User: The target is a DUF6916 domain-containing protein from Shewanella, possibly just one domain of it: MKLYTINNLIALLGEHITLTDSQGSRLQLVIHSVEQGVQRVPEWEAFALYLLGQENIRVPQGSYLFEHPALGAETLFISPKSQLEYEIVFNRRVD

The starting design is a 72-residue minibinder: MSEEEEKLDRKVFELISEIQEILAKKLKERGLTEKEEKLEAAFYSIRKAYWKFGLPAKIVLEILKAIKKLVQ

Predicted complex (target, then binder):
Amino acid sequence: MKLYTINNLIALLGEHITLTDSQGSRLQLVIHSVEQGVQRVPEWEAFALYLLGQENIRVPQGSYLFEHPALGAETLFISPKSQLEYEIVFNRRVD
Amino acid sequence: MSEEEEKLDRKVFELISEIQEILAKKLKERGLTEKEEKLEAAFYSIRKAYWKFGLPAKIVLEILKAIKKLVQ
Repeated sequence: MKLYTINNLIALLGEHITLTDSQGSRLQLVIHSVEQGVQRVPEWEAFALYLLGQENIRVPQGSYLFEHPALGAETLFISPKSQLEYEIVFNRRVD
Repeated sequence: MSEEEEKLDRKVFELISEIQEILAKKLKERGLTEKEEKLEAAFYSIRKAYWKFGLPAKIVLEILKAIKKLVQ
């Protein structure tokens, strides 16, 4: 997942990202914020992406296809954090 | 020791990457079973506990080893 970097996600705050479920239903969520922790080793990073959903649609915890023109397509595990907020935790190699 | 801790942290990240690849392959080939979906959720919780709540790398590594065994 080369394009889902902290810097790219911060550049896209406020834009929409598309979630597609196993039945092909599509939902747009807002790229809301990125939370970065202390880097434990130089070649790996861990961070969280927070997404805002839609009031009348709940996304169950699980893996879904995410797409954005600047980020490409990746299957990511999403977890509800509140009524509208969802979390994706990334563990990625910096290089 | 700072060097020993970094060595454990590298092992944790390497094992996270291995488990991510195993789950991604299963998802692509057929999807996950109910058991595998629960293990995926446990994997997520441990990654969060490590990153956000500072669970020690030694403990995280043992839990990840168990998860890898169960999803293989």

Where does it sit?

Reply: Two binder helices lie against the target's strands, around Trp44, Ala46, Phe77 and Val89, and its loop from Gly37 to Glu43. All structures and effects here come from computer prediction, not measurement. Each variant is compared with the reference, the best design so far, which is initially the starting one.

User: In binder helix 2, Tyr44 packs against target Phe77, Ser79 and Val89 and hydrogen-bonds to Glu87, which binder Lys48 salt-bridges. Is p.Tyr44Arg + p.Lys48Arg expected to enhance or reduce affinity?

Reply: It is expected to reduce it greatly. Arg48 keeps the salt bridge, but Arg44 retains only Phe77. Losing the ring's broad packing may contribute, though the substitutions aren't tested separately.

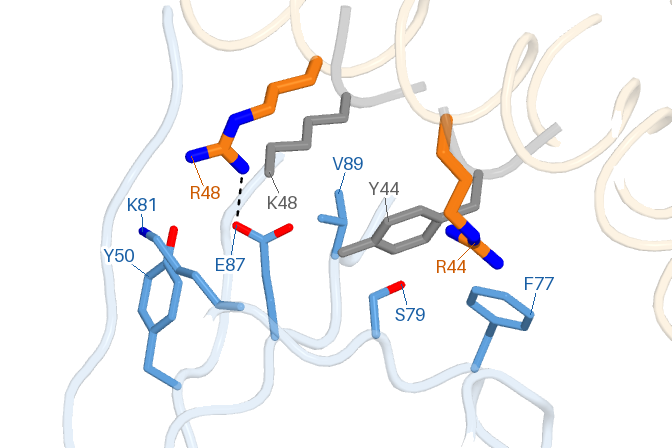
The p.Tyr44Arg + p.Lys48Arg site near target Phe77, Glu87 and Val89, with old side chains gray, new ones orange and target residues blue. Throughout, dashed lines are the polar contacts of just the one model drawn; a bond that most other predictions lack is treated as absent in the text.

User: Binder Arg47, on the same helix, hydrogen-bonds to target Asn91 and the Val89 backbone. Rate p.Tyr44Ala + p.Arg47Lys for predicted binding.

Reply: Harmful, most likely. Ala44 touches only Phe77, and Lys47 rests against Val89 without either hydrogen bond. Either loss could matter.

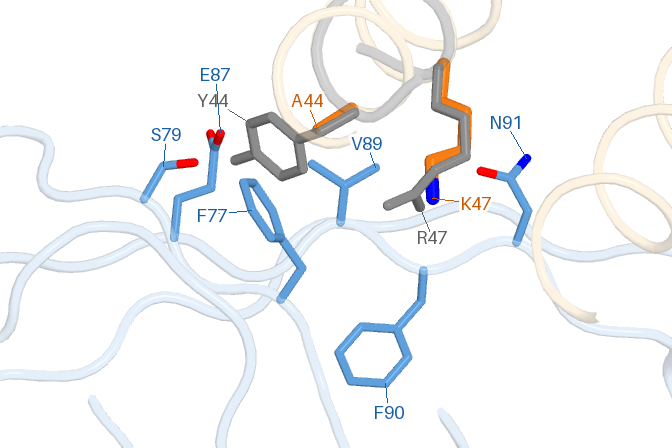
The p.Tyr44Ala + p.Arg47Lys site with target Phe77, Val89 and Asn91.

User: Glu40 in binder helix 2 hydrogen-bonds to target Ser63 and lies against Phe77. Would p.Glu40Asn be expected to raise or lower binding?

Reply: Lower it, the prediction says. Asn40 keeps both contacts, so they don't explain the drop. Glutamate's charge, length or greater helix propensity might count.

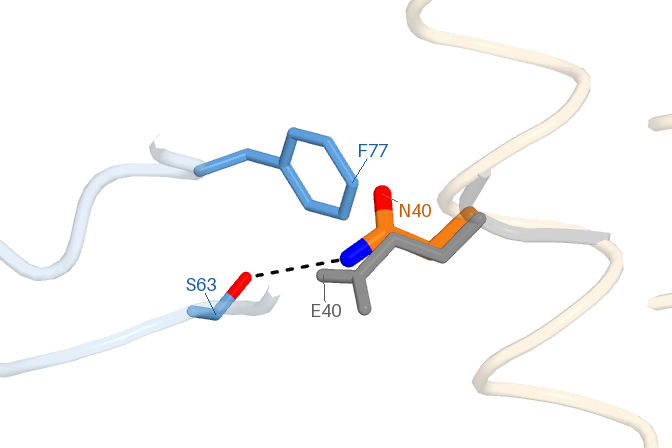
The p.Glu40Asn site with target Ser63 and Phe77.

User: Phe13 in binder helix 1 covers target Arg40, Val41 and Trp44, while binder Lys48 pairs with Glu87. Does p.Phe13Val + p.Lys48Tyr lose or gain predicted affinity?

Reply: It is predicted to lose a great deal. Val13 no longer reaches Arg40, and Tyr48 touches Glu87 without a salt bridge. Valine may be too small to cover this patch, but the two effects are entangled.

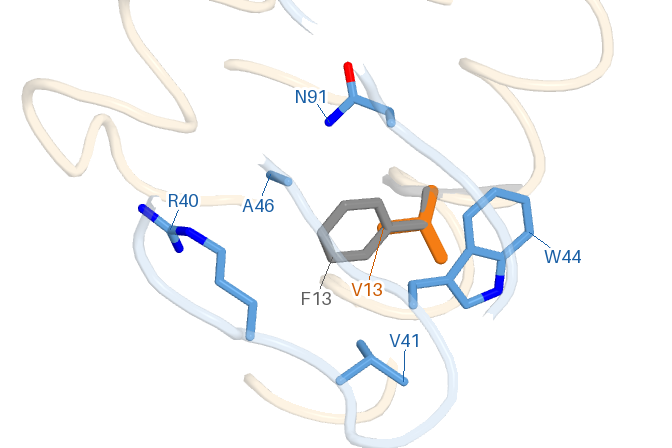
The p.Phe13Val site with target Arg40, Val41 and Trp44.

User: Trp51 in binder helix 2 contacts target Glu35, Ala46, Phe47 and Ala48, and hydrogen-bonds to the Ala46 backbone. True or false: p.Trp51Ile is predicted to strengthen binding.

Reply: True, predicted binding improves, and this variant becomes the reference. Ile51 sits against Ala46 and Val89, and its backbone hydrogen-bonds to that of target Val38. A smaller hydrophobic side chain may let the helix settle closer to the loop.

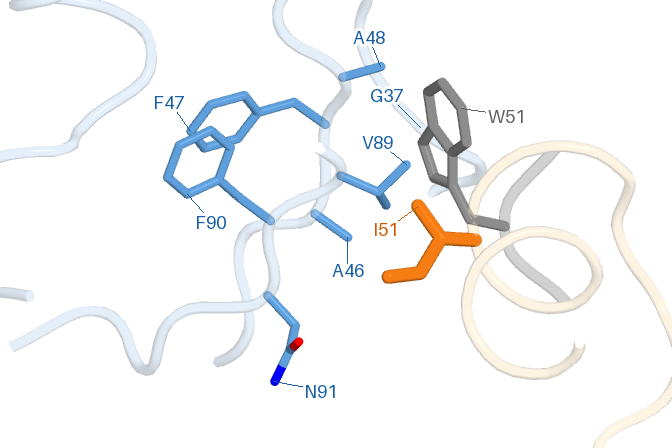
The p.Trp51Ile site with target Ala46, Phe47, Ala48 and Val89.

User: Asp9 in binder helix 1 salt-bridges target Arg40. Is p.Asp9Phe expected to be affinity-enhancing or affinity-reducing?

Reply: Reducing is the expectation. Phe9 contacts Gln39 and Val41 instead, while binder Glu6 and Arg10 lose touch with Val41. The bulky ring may disturb how the loop meets this helix.

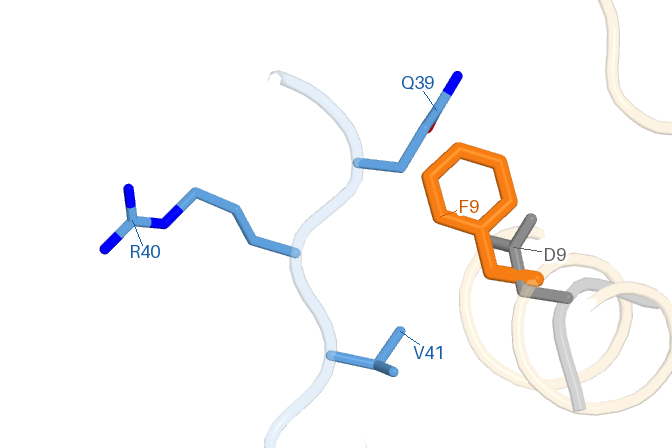
The p.Asp9Phe site with target Gln39, Arg40 and Val41.

User: Tyr50 in binder helix 2 lies against target Arg40, with a backbone hydrogen bond. How does p.Tyr50Phe rate?

Reply: Neutral, most likely. Phe50 keeps both interactions, so the hydroxyl seems dispensable.

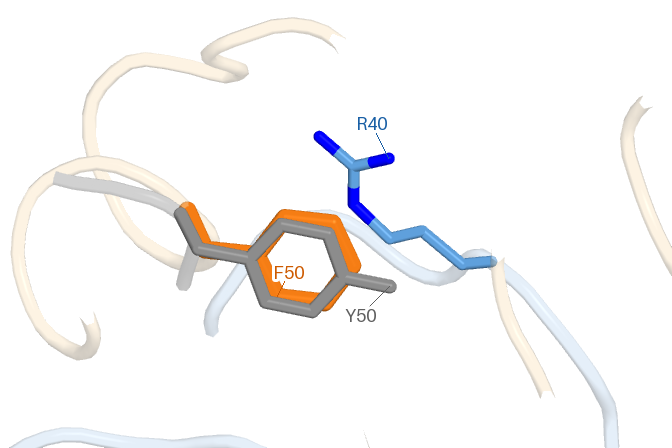
The p.Tyr50Phe site with target Arg40.

User: Binder Asp9 still pairs with target Arg40, and binder Arg47 hydrogen-bonds to Val89 and Asn91. Would p.Asp9Ser + p.Arg47Ala be expected to raise or lower binding?

Reply: It is predicted to raise it, so both substitutions join p.Trp51Ile in the reference. Ser9 only grazes Gln39 and Val41, and Ala47 makes no lasting contact. Binder Phe13, however, gains packing with target Gln39 and a backbone hydrogen bond to Asn91. Smaller side chains may allow a better fit, though neither can be credited alone. The salt bridge looks dispensable here, which points to bulk as the problem with Phe9.

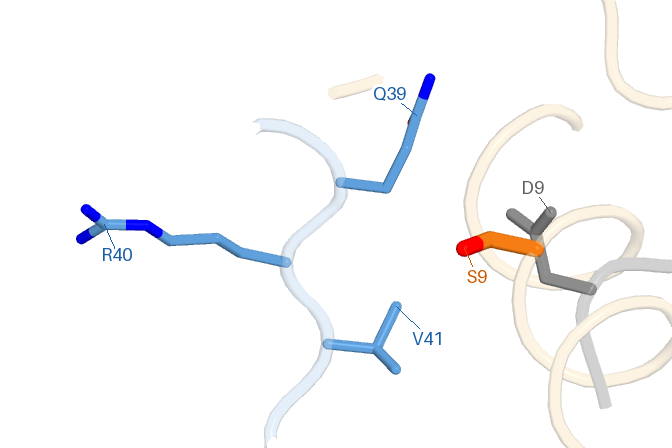
The p.Asp9Ser site with target Gln39, Arg40 and Val41.

User: In binder helix 1, Arg10 touches target Val41 and salt-bridges Glu43, while Leu27 brushes Ser63 and Thr75. Does p.Arg10Leu + p.Leu27Ile lose or gain modelled affinity?

Reply: Neither, by prediction, so the reference stands. Leu10 still packs against Val41 and Glu43, and Ile27 meets Thr75. Packing may be enough at position 10.

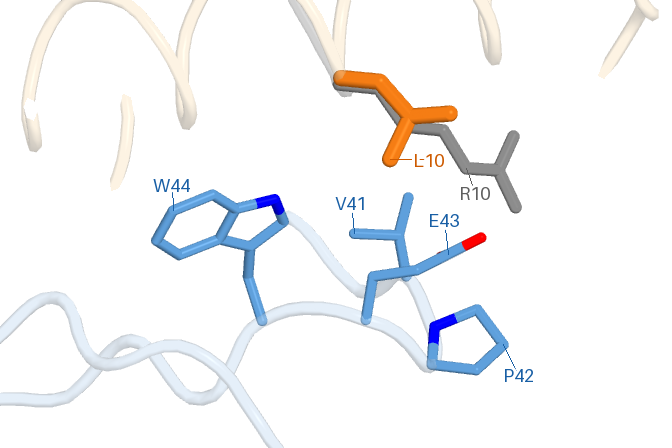
The p.Arg10Leu site with target Val41 and Glu43.

User: Glu14 in binder helix 1 rests on target Trp44. True or false: p.Glu14Gln is expected to strengthen binding.

Reply: False; modelled binding is essentially unchanged. The similarly shaped Gln14 keeps that contact, which apparently needs no charge.

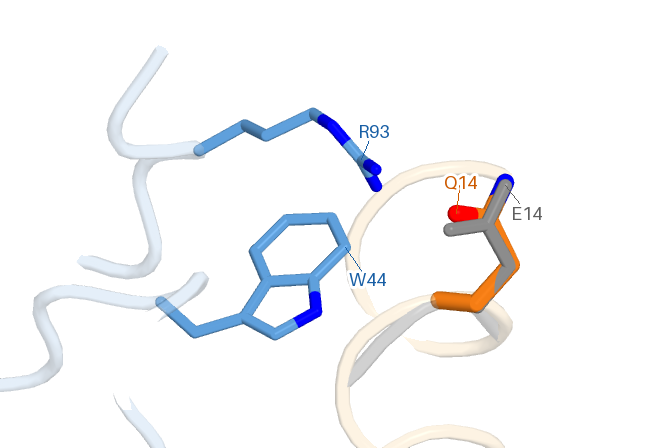
The p.Glu14Gln site with target Trp44 and Arg93.

User: Binder Lys48 now touches target Val89 as well as pairing with Glu87, and binder Tyr50 packs against and hydrogen-bonds to Gln39. Is p.Lys48Val + p.Tyr50Phe expected to enhance or reduce affinity?

Reply: It is expected to do neither. Val48 stays against Val89 and Phe50 against Gln39, so nonpolar contact seems sufficient without the salt bridge or hydrogen bond.

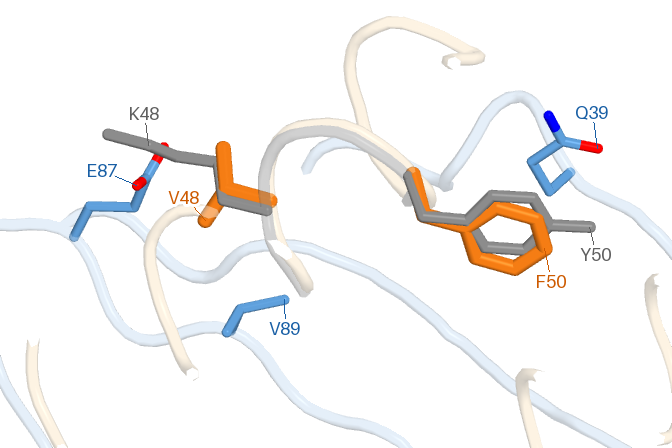
The p.Lys48Val + p.Tyr50Phe site with target Gln39, Glu87 and Val89.

User: Binder Arg10 pairs with target Glu43, and Ala41 in helix 2 scarcely reaches target Gln61 and Phe77. Rate p.Arg10Leu + p.Ala41Val.

Reply: Probably neutral. Leu10 again keeps its packing without the salt bridge. Val41 of the binder makes fuller contact with Gln61 and Phe77, with no evident net benefit.

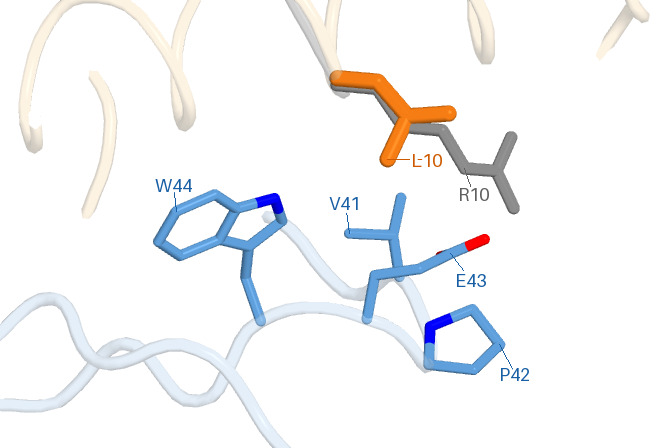
The p.Arg10Leu site with target Val41, Pro42, Glu43 and Trp44.

User: Binder Phe13 now spans target Gln39, Val41, Trp44 and Ala46, while binder Phe53 just skims Val38. Would p.Phe13Tyr + p.Phe53Tyr be expected to raise or lower binding?

Reply: Neither; it is predicted to leave binding about the same. Tyr13 keeps Val41 and Trp44 and trades Gln39 and Ala46 for packing and a hydrogen bond with Arg40, perhaps an even exchange. Tyr53 has no stable contact.

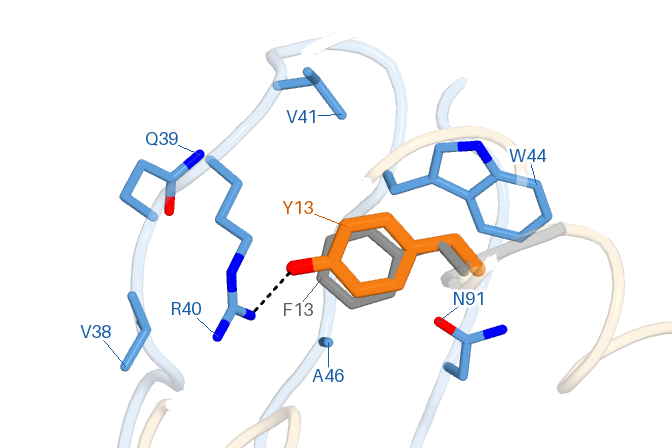
The p.Phe13Tyr site with target Arg40, Val41 and Trp44.

User: Binder Gln20, in helix 1, and Phe53 only lightly touch target Asn91 and Val38, respectively. Does p.Gln20Asn + p.Phe53Met lose or gain computed affinity?

Reply: It loses predicted affinity. Asn20 falls out of contact, Met53 still skims Val38, and binder Phe13 shifts from Gln39 toward Asn91. These small changes don't clearly explain the loss.

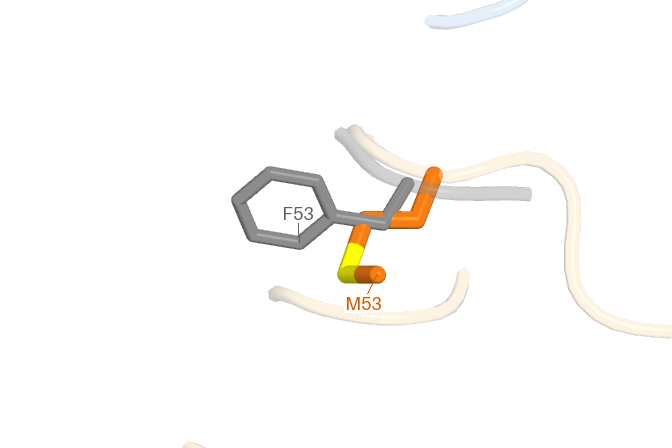
The p.Phe53Met site, with no target residue near enough to draw.

User: Back to binder Phe13, over target Val41 and Trp44. True or false: p.Phe13Tyr alone is predicted to strengthen binding.

Reply: False; computed binding is about the same. Tyr13 again hydrogen-bonds to Arg40, while binder Tyr50 loses its packing with Gln39. Either ring appears to serve.

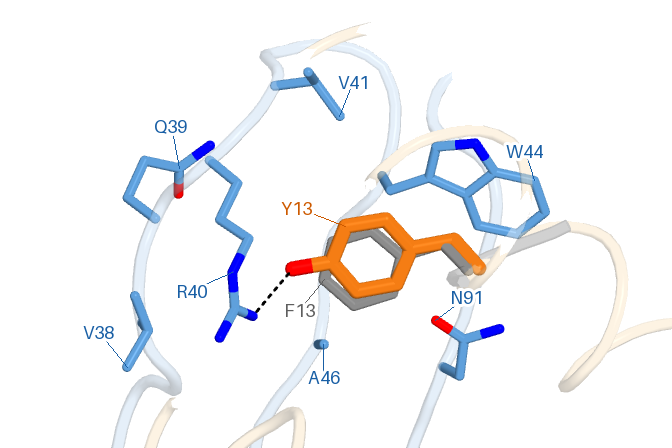
The lone p.Phe13Tyr substitution with target Arg40, Val41 and Trp44.

User: Ile16 in binder helix 1 contacts target Asn91, and binder Tyr50 lies against Gln39. Is p.Ile16His + p.Tyr50Gln expected to be enhancing or reducing?

Reply: It is expected to reduce affinity. His16 still touches Asn91, while Gln50 keeps the hydrogen bond to Gln39 but loses the packing. Since phenylalanine is tolerated at 50, the ring may be what matters, although the more polar His16 could also be responsible.

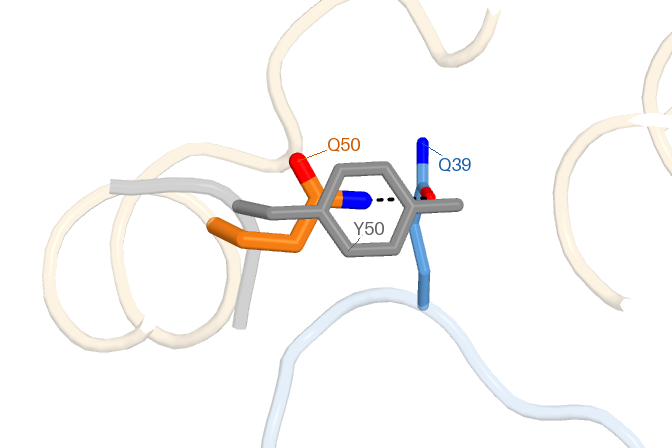
The p.Tyr50Gln site with target Gln39.

User: Binder Tyr50 engages target Gln39, which Leu55 in the binder's loop only grazes. Rate p.Tyr50Phe + p.Leu55Ala.

Reply: Neutral, most likely. Phe50 packs against target Arg40 instead, and both new residues make backbone hydrogen bonds with it. The target loop seems to allow more than one comparable arrangement.

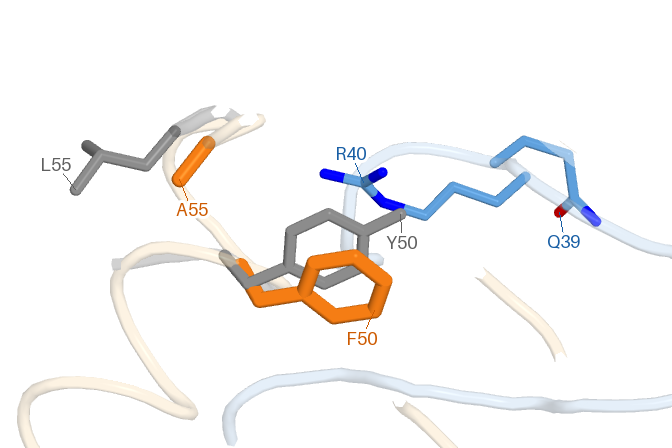
The p.Tyr50Phe + p.Leu55Ala site with target Gln39 and Arg40.

User: Which design is best overall?

Reply: The one carrying p.Asp9Ser + p.Arg47Ala + p.Trp51Ile, predicted to bind far better than the start, with a confidently modelled interface: MSEEEEKLSRKVFELISEIQEILAKKLKERGLTEKEEKLEAAFYSIAKAYIKFGLPAKIVLEILKAIKKLVQ

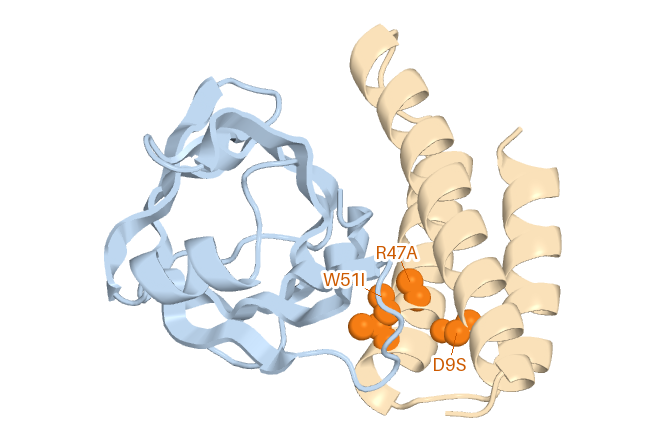
The final complex, with the target pale blue, the binder pale orange and the side chains that differ from the start as orange spheres.

User: What does this target want from a binder?

Reply: The predictions favor an aromatic ring at binder position 13, over target Val41 and Trp44, and another at 50, beside the loop. At 51 they prefer isoleucine to tryptophan, against target Ala46 and Val89. Binder Glu40 and Tyr44 cover target Phe77 and are worth keeping, as is Ile16 by target Asn91, though the evidence for 44 and 16 comes from paired substitutions.

Small residues at binder positions 9 and 47 are favored together, and the salt bridges from 10 and 48 look replaceable by nonpolar packing. The predictions argue against a bulky ring at 9 and asparagine at 40 and, less certainly, against losing the rings at 13, 44 and 50 or changing Gln20 and Phe53 together to asparagine and methionine.